The binder, a nanobody, covers a surface of a halobacterial UspA domain protein where β-strands run between flanking helices. The patch mixes acidic side chains with aromatic and aliphatic ones.

Target sequence: MVEYETILIPTDGSHSAERGIEHGLGIARDNEAAVHFVRIIDEARHGTTPALSNYELALEELEAEANSDLRELAERAETHDVDAETYFHRGFPHEEIVEYAESIDADVIVMGKHGSGGSETPHVGSVADRVLRTAECPVFTV

Starting binder: QVQLQESGGGLVQAGGSLRLSCAASGNKLKNLNIGWYRQAPGKEREFVAAIYVVGITKYADSVKGRFTISRDNAKNTVYLQMNSLKPEDTAVYYCASNNGIYWGQGTQVTVSS

Computed backbone of the complex, before any changes:
């Protein structure tokens, strides 16, 4: 019998990520599990040749936004009596997600099939696909 | 629900040391990113140090090299070792979760010159 105690919910703020959040919170509430909301700021997607001051300012603004969004998700989890933690970091999304899952000994990763690009194809998005291929714990895509 | 309780505060002479403890109950501390914050009278609460589940630690510039944060998952406790204390470190110290939702009641640290 599988017991869910710790659930990882990666999020990038998209509609697909919202489905992951809803399903992950439902599973957590039903199993009295804790959730971890993780946002990874993909440095490669947010600038490759900006002026040094403009590049770092852009990343700092994204970090502030990520921190605010994650706090709101944790508060939302608490309204459902789900203990929540948050984390954000700069890096490659799939690598950071898998590494974080290992660090918390996650029982499952619950994430959206598609990233910010929407659901324009029948295939899972690149981050979800890479997490599915490399994670050692179960991955539930929605 | 998570409950946090600080201990280990007190009065100490400048140059001395204290170790603060943040004990968790009601949940597993190993799954929380925990920070220490402090508030002196008439000032805004400020960040001191944090420890993340991935093992990363962060420190405010004012305490780097003097304070060390650590955790003991077996005891559900996070520690803040404070060395080379200065009168400017006088404050109420709070432990809190990184999301800002779970806070302890605070413990007073007073550094006399």
């Amino acid at each position: 019998m599988v017991e869910y105690e710790t659930i990882l919910i990666p999020t990038d703020g998209s509609h697909s990520a919202e489905r992951g959040i809803e399903h992950g919170l439902g599973i957590a509430r039903d199993n009295e599990a804790a959730v971890h909301f993780v946002r990874i700021i993909d440095e490669a997607r947010h600038g490759t040749t900006p002026a040094l001051s403009n590049y770092e300012l852009a990343l700092e603004e994204l970090e502030a936004e990520a921190n605010s969004d994650l706090r709101e998700l944790a508060e939302r989890a608490e309204t459902h009596d789900v203990d929540a933690e948050t984390y954000f970091h700069r890096g490659f999304p799939h690598e950071e997600i898998v590494e974080y899952a290992e660090s918390i000994d996650a029982d499952v990763i619950v994430m959206g099939k598609h990233g910010s690009g929407g659901s324009e194809t029948p295939h899972v998005g690149s981050v979800a696909d890479r997490v599915l291929r490399t994670a050692e714990c179960p991955v539930f895509t929605v | 629900q998570v409950q946090l309780q600080e201990s280990g505060g007190g009065l100490v002479q400048a140059g001395g040391s204290l170790r603060l403890s943040c004990a968790a109950s009601g949940n597993k501390l190993k799954n929380l990113n925990i920070g220490w914050y402090r508030q002196a009278p008439g000032k805004e609460r400020e960040f001191v140090a944090a420890i993340y589940v991935v093992g990363i630690t962060k420190y405010a510039d004012s305490v780097k090299g003097r304070f060390t944060i650590s955790r003991d998952n077996a005891k559900n406790t996070v520690y803040l070792q404070m060395n080379s204390l200065k009168p400017e470190d006088t404050a109420v110290y709070y432990c809190a979760s990184n999301n800002g939702i779970y806070w302890g009641q605070g413990t007073q640290v007073t550094v006399s010159s």

Residues are numbered sequentially along each chain, without an antibody numbering scheme. All structures, and all judgments of whether a swap strengthens, weakens or preserves binding, are computed rather than measured. Each candidate is built on and compared with the incumbent, the best design so far.

## Candidate 1: G100L

One would expect the G100L variant to bind much more tightly than the starting design. The binder's Gly100, in CDR3, has no lasting contact with the target, whereas leucine rests against the target's Arg71. The long aliphatic stem of arginine plausibly offers it a nonpolar surface. The swap is kept.

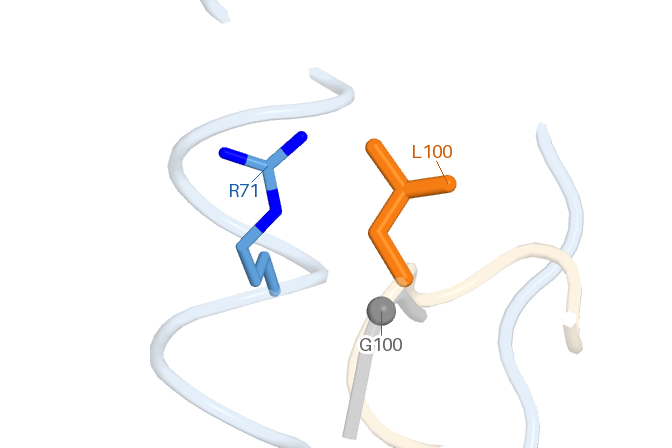
G100L beside the target's Arg71, with the old residue gray, the new side chain orange and the target blue. Throughout, dashed lines are the polar contacts of just the one model drawn; the description keeps to bonds found in a majority of the models.

## Candidate 2: V54L

Here V54L, in CDR2, sharply lowers predicted binding. The binder's Val54 nestles against the target's Tyr87 and Tyr100, and with leucine the complex cannot be modelled reliably. The space by these rings may be too tight for a longer side chain.

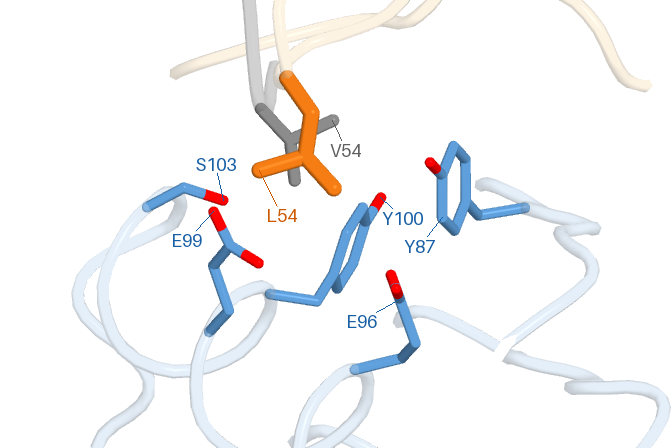
V54L with the target's Tyr87, Glu99 and Tyr100.

## Candidate 3: N31M

Applied to CDR1, N31M is predicted to benefit binding. The binder's Asn31 only grazes the target's His36 and Ile104. Methionine lies against Ile104, a natural partner for its flexible nonpolar chain, and its backbone hydrogen-bonds to His36. The binder's Gln1 loses a hydrogen bond to the target's Glu78, but the swap is carried forward.

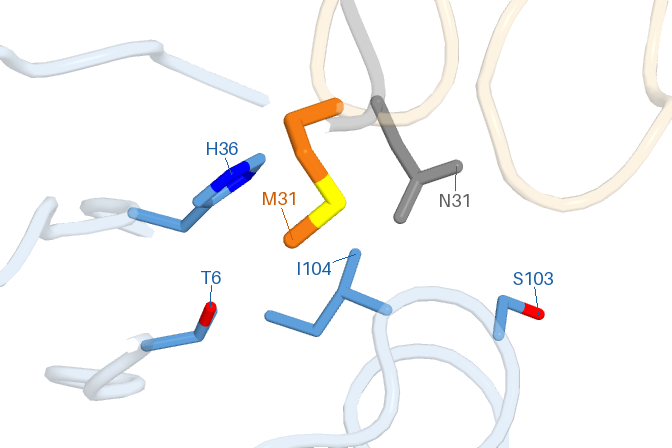
N31M with the target's Thr6, His36 and Ile104.

## Candidate 4: N99R

N99R likely makes a far looser binder than the incumbent. In CDR3, Asn99 touches the target's Ala74, hydrogen-bonds to the backbone of Ala84 and bonds through its own backbone to Glu85. The arginine variant has no dependable placement, suggesting that its bulk outweighs any attraction to nearby acids.

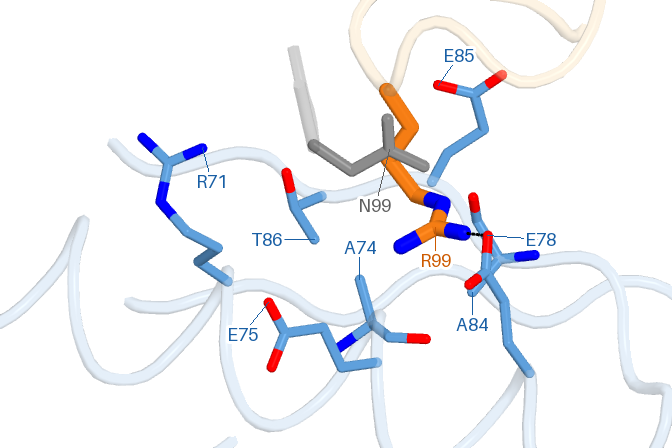
N99R with the target's Ala74, Ala84 and Glu85.

## Candidate 5: N98S

N98S appears, in the model, to hurt binding badly. The binder's Asn98, in CDR3, hydrogen-bonds to both the backbone and side chain of the target's Thr86, while its own backbone engages Arg71 and Glu85. Serine leaves the binding mode uncertain, perhaps because its short hydroxyl cannot stand in for the amide.

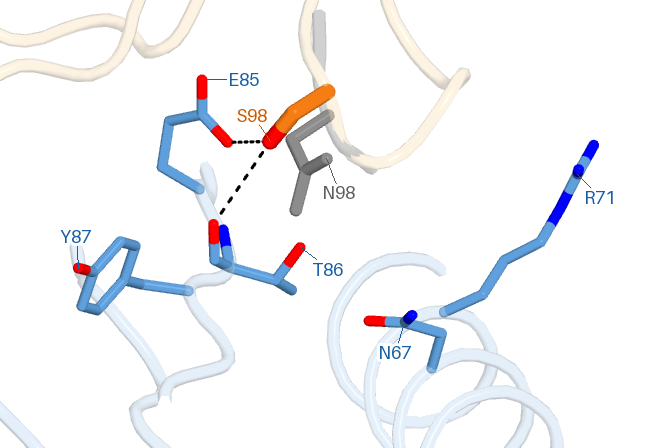
N98S with the target's Arg71, Glu85 and Thr86.

## Candidate 6: N33Y

With N33Y, predicted affinity falls far below the incumbent's. The binder's Asn33, in CDR1, lies against the target's Glu85, bonds to it through its own backbone, and hydrogen-bonds to Tyr100 and the Thr86 backbone. No convincing complex emerges with tyrosine, whose ring probably cannot fit this close polar network.

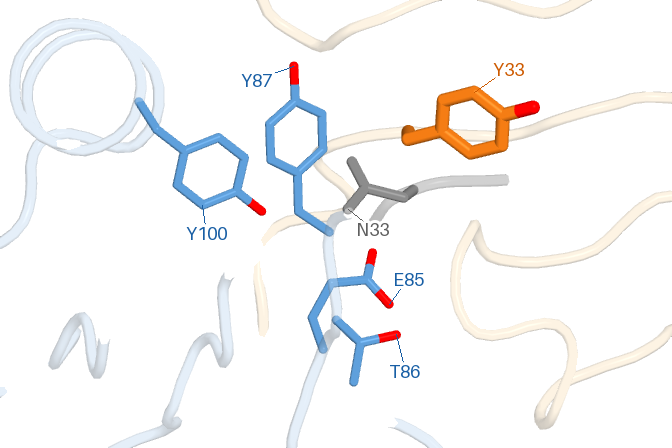
N33Y with the target's Glu85, Thr86 and Tyr100.

## Candidate 7: N98E

One would expect the N98E variant to bind far more weakly. It removes the binder amide that engages the target's Thr86, and the model settles on no clear arrangement. Glutamate is longer, cannot donate a side-chain hydrogen bond and brings negative charge near the target's Glu85, any of which could contribute.

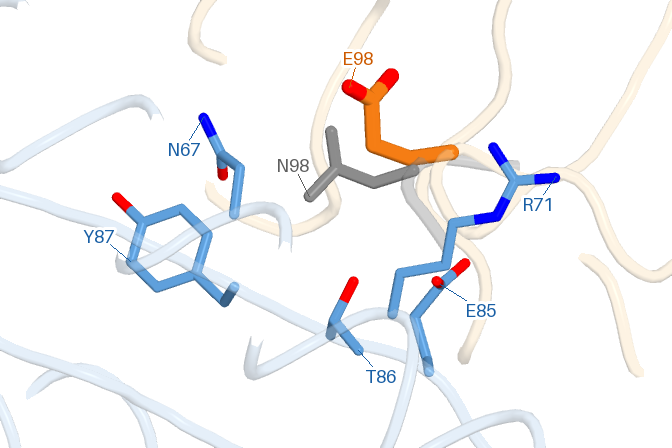
N98E with the target's Arg71, Glu85 and Thr86.

## Candidate 8: L32K

Here L32K greatly reduces computed binding. The binder's Leu32 merely brushes the target's Glu85, yet the lysine variant cannot be placed with confidence. So faint a contact does not explain the loss; leucine may instead support the shape of CDR1.

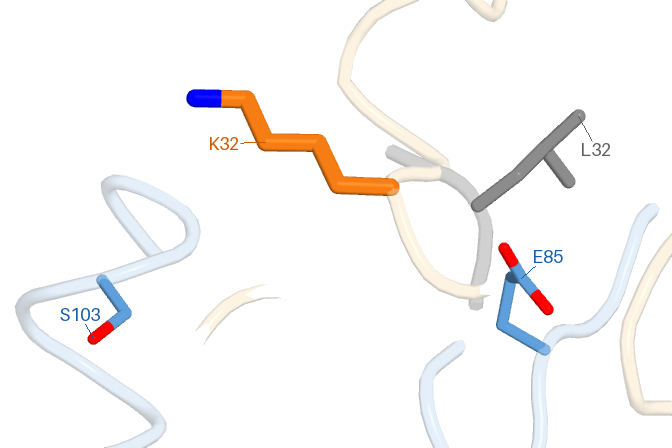
L32K with the target's Glu85 and Ser103.

## Candidate 9: Y102D

Y102D is predicted to be highly detrimental. The binder's Tyr102, in CDR3, leans on the target's Glu78 and hydrogen-bonds to it. Aspartate makes no persistent contact and is probably repelled by this acidic area. The binder's Asn98 also loses its backbone bond to the target's Glu85, while the backbone of binder Gln1 gains one to target Asp83.

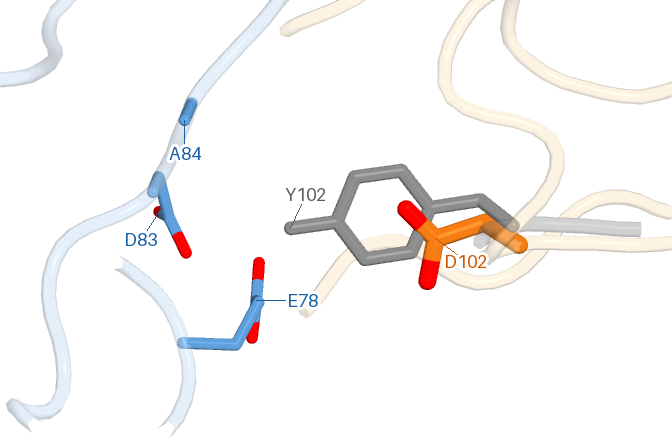
Y102D with the target's Glu78 and Asp83.

## Candidate 10: S97N

S97N likely loosens binding. The binder's Ser97, at the base of CDR3, scarcely meets the target's Glu85, whereas asparagine presses against it and forms a hydrogen bond. The binder's Asn99 gains contact with the target's Thr86 but loses its backbone bond to Glu85, and binder Leu100 leaves target Arg71. The added contacts seem to come at the cost of the loop's fit.

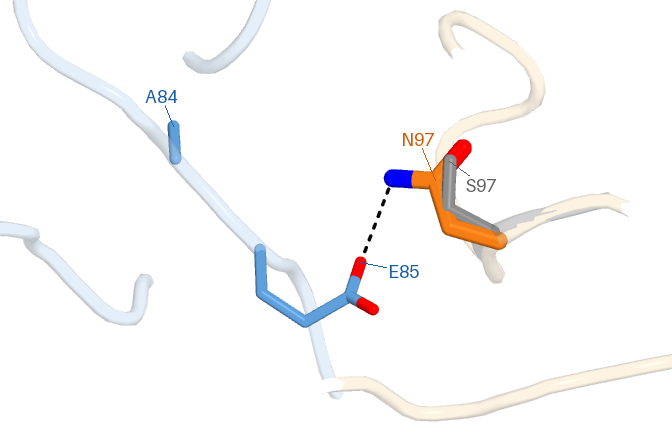
S97N with the target's Ala84 and Glu85.

## Candidate 11: M31H

M31H seems to hurt modelled binding. Histidine keeps the binder's backbone hydrogen bond to the target's His36 but gives up methionine's contact with Ile104. This suggests that the nonpolar contact is an important part of what methionine contributes.

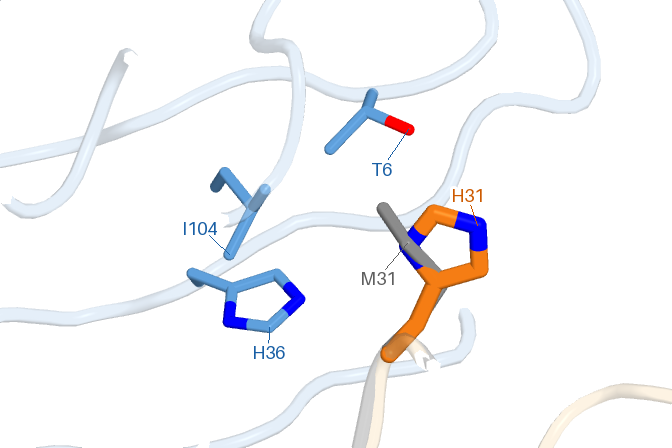
M31H with the target's His36 and Ile104.

## Candidate 12: V54G

Predicted affinity is greatly diminished by V54G. Glycine removes the binder side chain that meets the target's Tyr87 and Tyr100, and no trustworthy complex results. Since leucine also fares poorly, the site appears to need filling with something close to valine's size and shape.

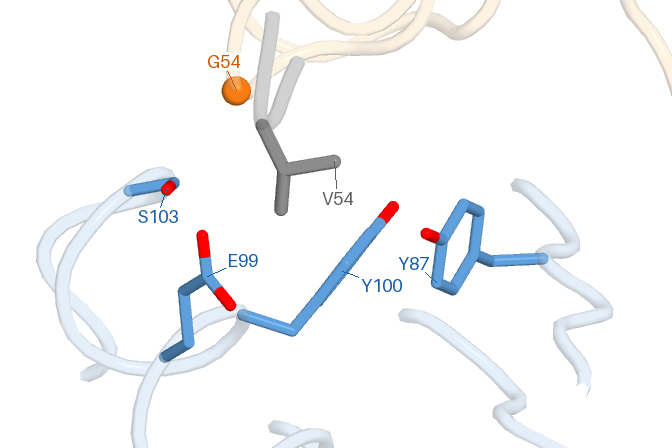
V54G, laid onto the earlier design's pose, with the target's Tyr87 and Tyr100.

## Candidate 13: I56R

One would expect the I56R variant to bind more tightly than the incumbent. In CDR2, Ile56 simply rests on the target's His89. Arginine retains that contact, hydrogen-bonds to Tyr87 and His89, and forms a salt bridge with Glu96. Its reach and positive charge appear well matched to these target residues, and the swap is kept.

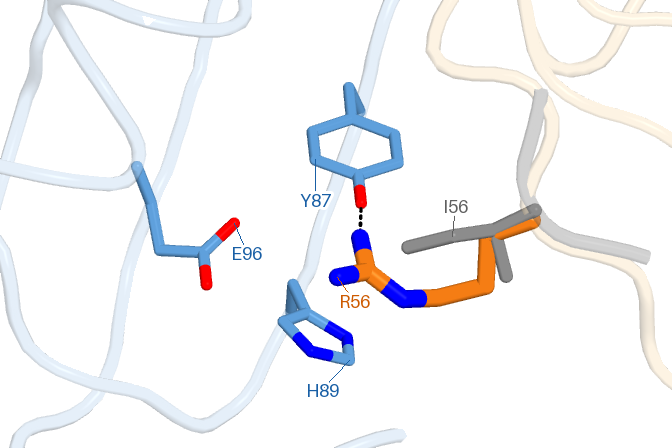
I56R with the target's Tyr87, His89 and Glu96.

## Candidate 14: N98I

Here N98I lowers predicted binding steeply. Isoleucine only skims the target's Glu85, and the bonds that Asn98 made to Arg71, Glu85 and Thr86 disappear. The binder's Asn99 gains contacts with the target's Ala74, Glu85 and Thr86 but loses its backbone bond to Glu85. Binder Arg56 loses its salt bridge, and Tyr102 its bond to the target's Asp83. All the replacements tried here point to a need for asparagine's amide geometry.

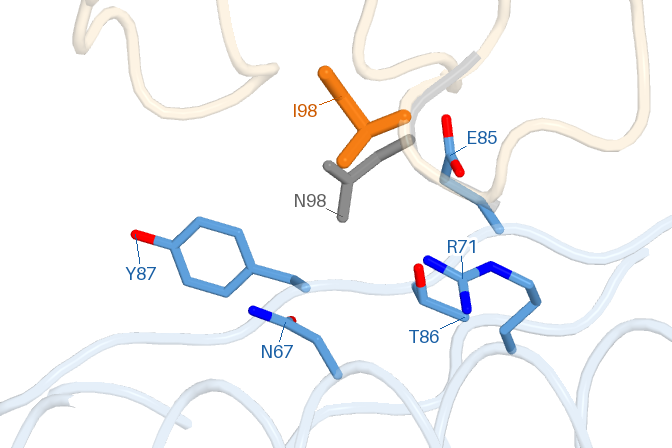
N98I with the target's Arg71, Glu85 and Thr86.

## Candidate 15: I101L

Applied to CDR3, I101L is predicted to be roughly neutral. Leucine covers the target's Ala74, Glu75 and Glu78 as isoleucine does, although the binder's Tyr102 loses its bond to the target's Asp83. This helical surface seems indifferent to branching, and the incumbent stays.

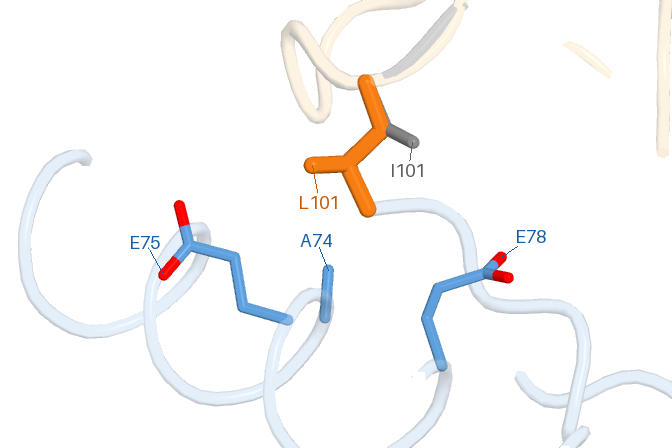
I101L with the target's Ala74, Glu75 and Glu78.

## Candidate 16: N99S

N99S likely makes a tighter binder. Serine drops asparagine's bond to the backbone of the target's Ala84, but its own backbone now bonds to Thr86 as well as Glu85. The binder's Tyr102 picks up a bond to the Ala84 backbone. A smaller side chain may let CDR3 sit closer to the strand, consistent with the poor result for arginine. The swap is carried forward.

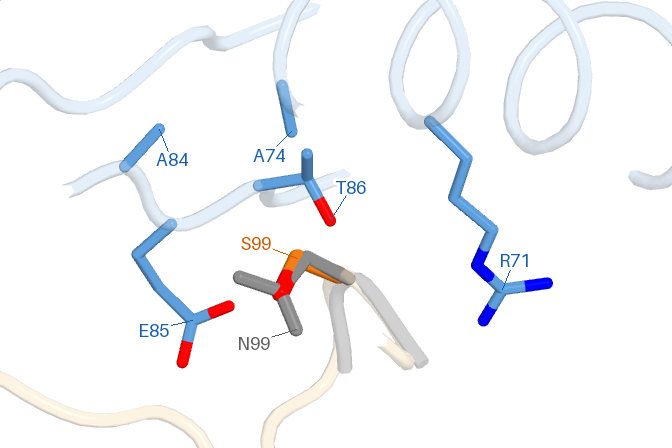
N99S with the target's Ala84, Glu85 and Thr86.

## Candidate 17: I101T

I101T seems about neutral for predicted binding. Threonine keeps contact with the target's Glu78 but not Ala74 or Glu75, and the binder's Tyr102 loses its bond to the target's Ala84 backbone. These contacts appear dispensable, but nothing is gained and isoleucine stays.

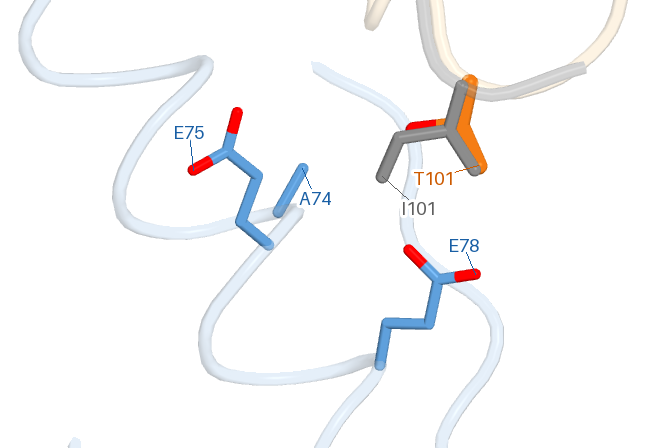
I101T with the target's Ala74, Glu75 and Glu78.

## What the target favors

The best design is candidate 16, which combines G100L, N31M, I56R and N99S and is predicted to bind far better than the start.

Final binder: QVQLQESGGGLVQAGGSLRLSCAASGNKLKMLNIGWYRQAPGKEREFVAAIYVVGRTKYADSVKGRFTISRDNAKNTVYLQMNSLKPEDTAVYYCASNSLIYWGQGTQVTVSS

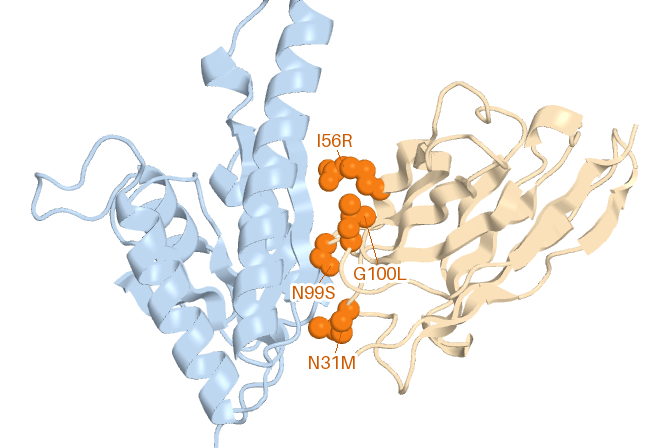
The final complex, with the target pale blue, the binder pale orange and the side chains that differ from the start as orange spheres.

The predictions favor a core of hydrogen bonds to the target's strand at Glu85 and Thr86, supplied by the binder's Asn33, Asn98 and a small Ser99. Around it, they favor nonpolar side chains: Val54 against the target's Tyr87 and Tyr100, Met31 against Ile104, and Leu100 against Arg71. The binder's Arg56 suits the target's His89 and Glu96, and binder Tyr102 suits target Glu78. Binder position 101 tolerates isoleucine, leucine or threonine.

The predictions argue against replacing the binder's Asn98, resizing Val54, enlarging positions 33, 97 or 99, or putting an acid at 102. Positive charge is favored only selectively on this acidic target: it helps at binder position 56, where it finds a partner, but is strongly disfavored at 32 and 99.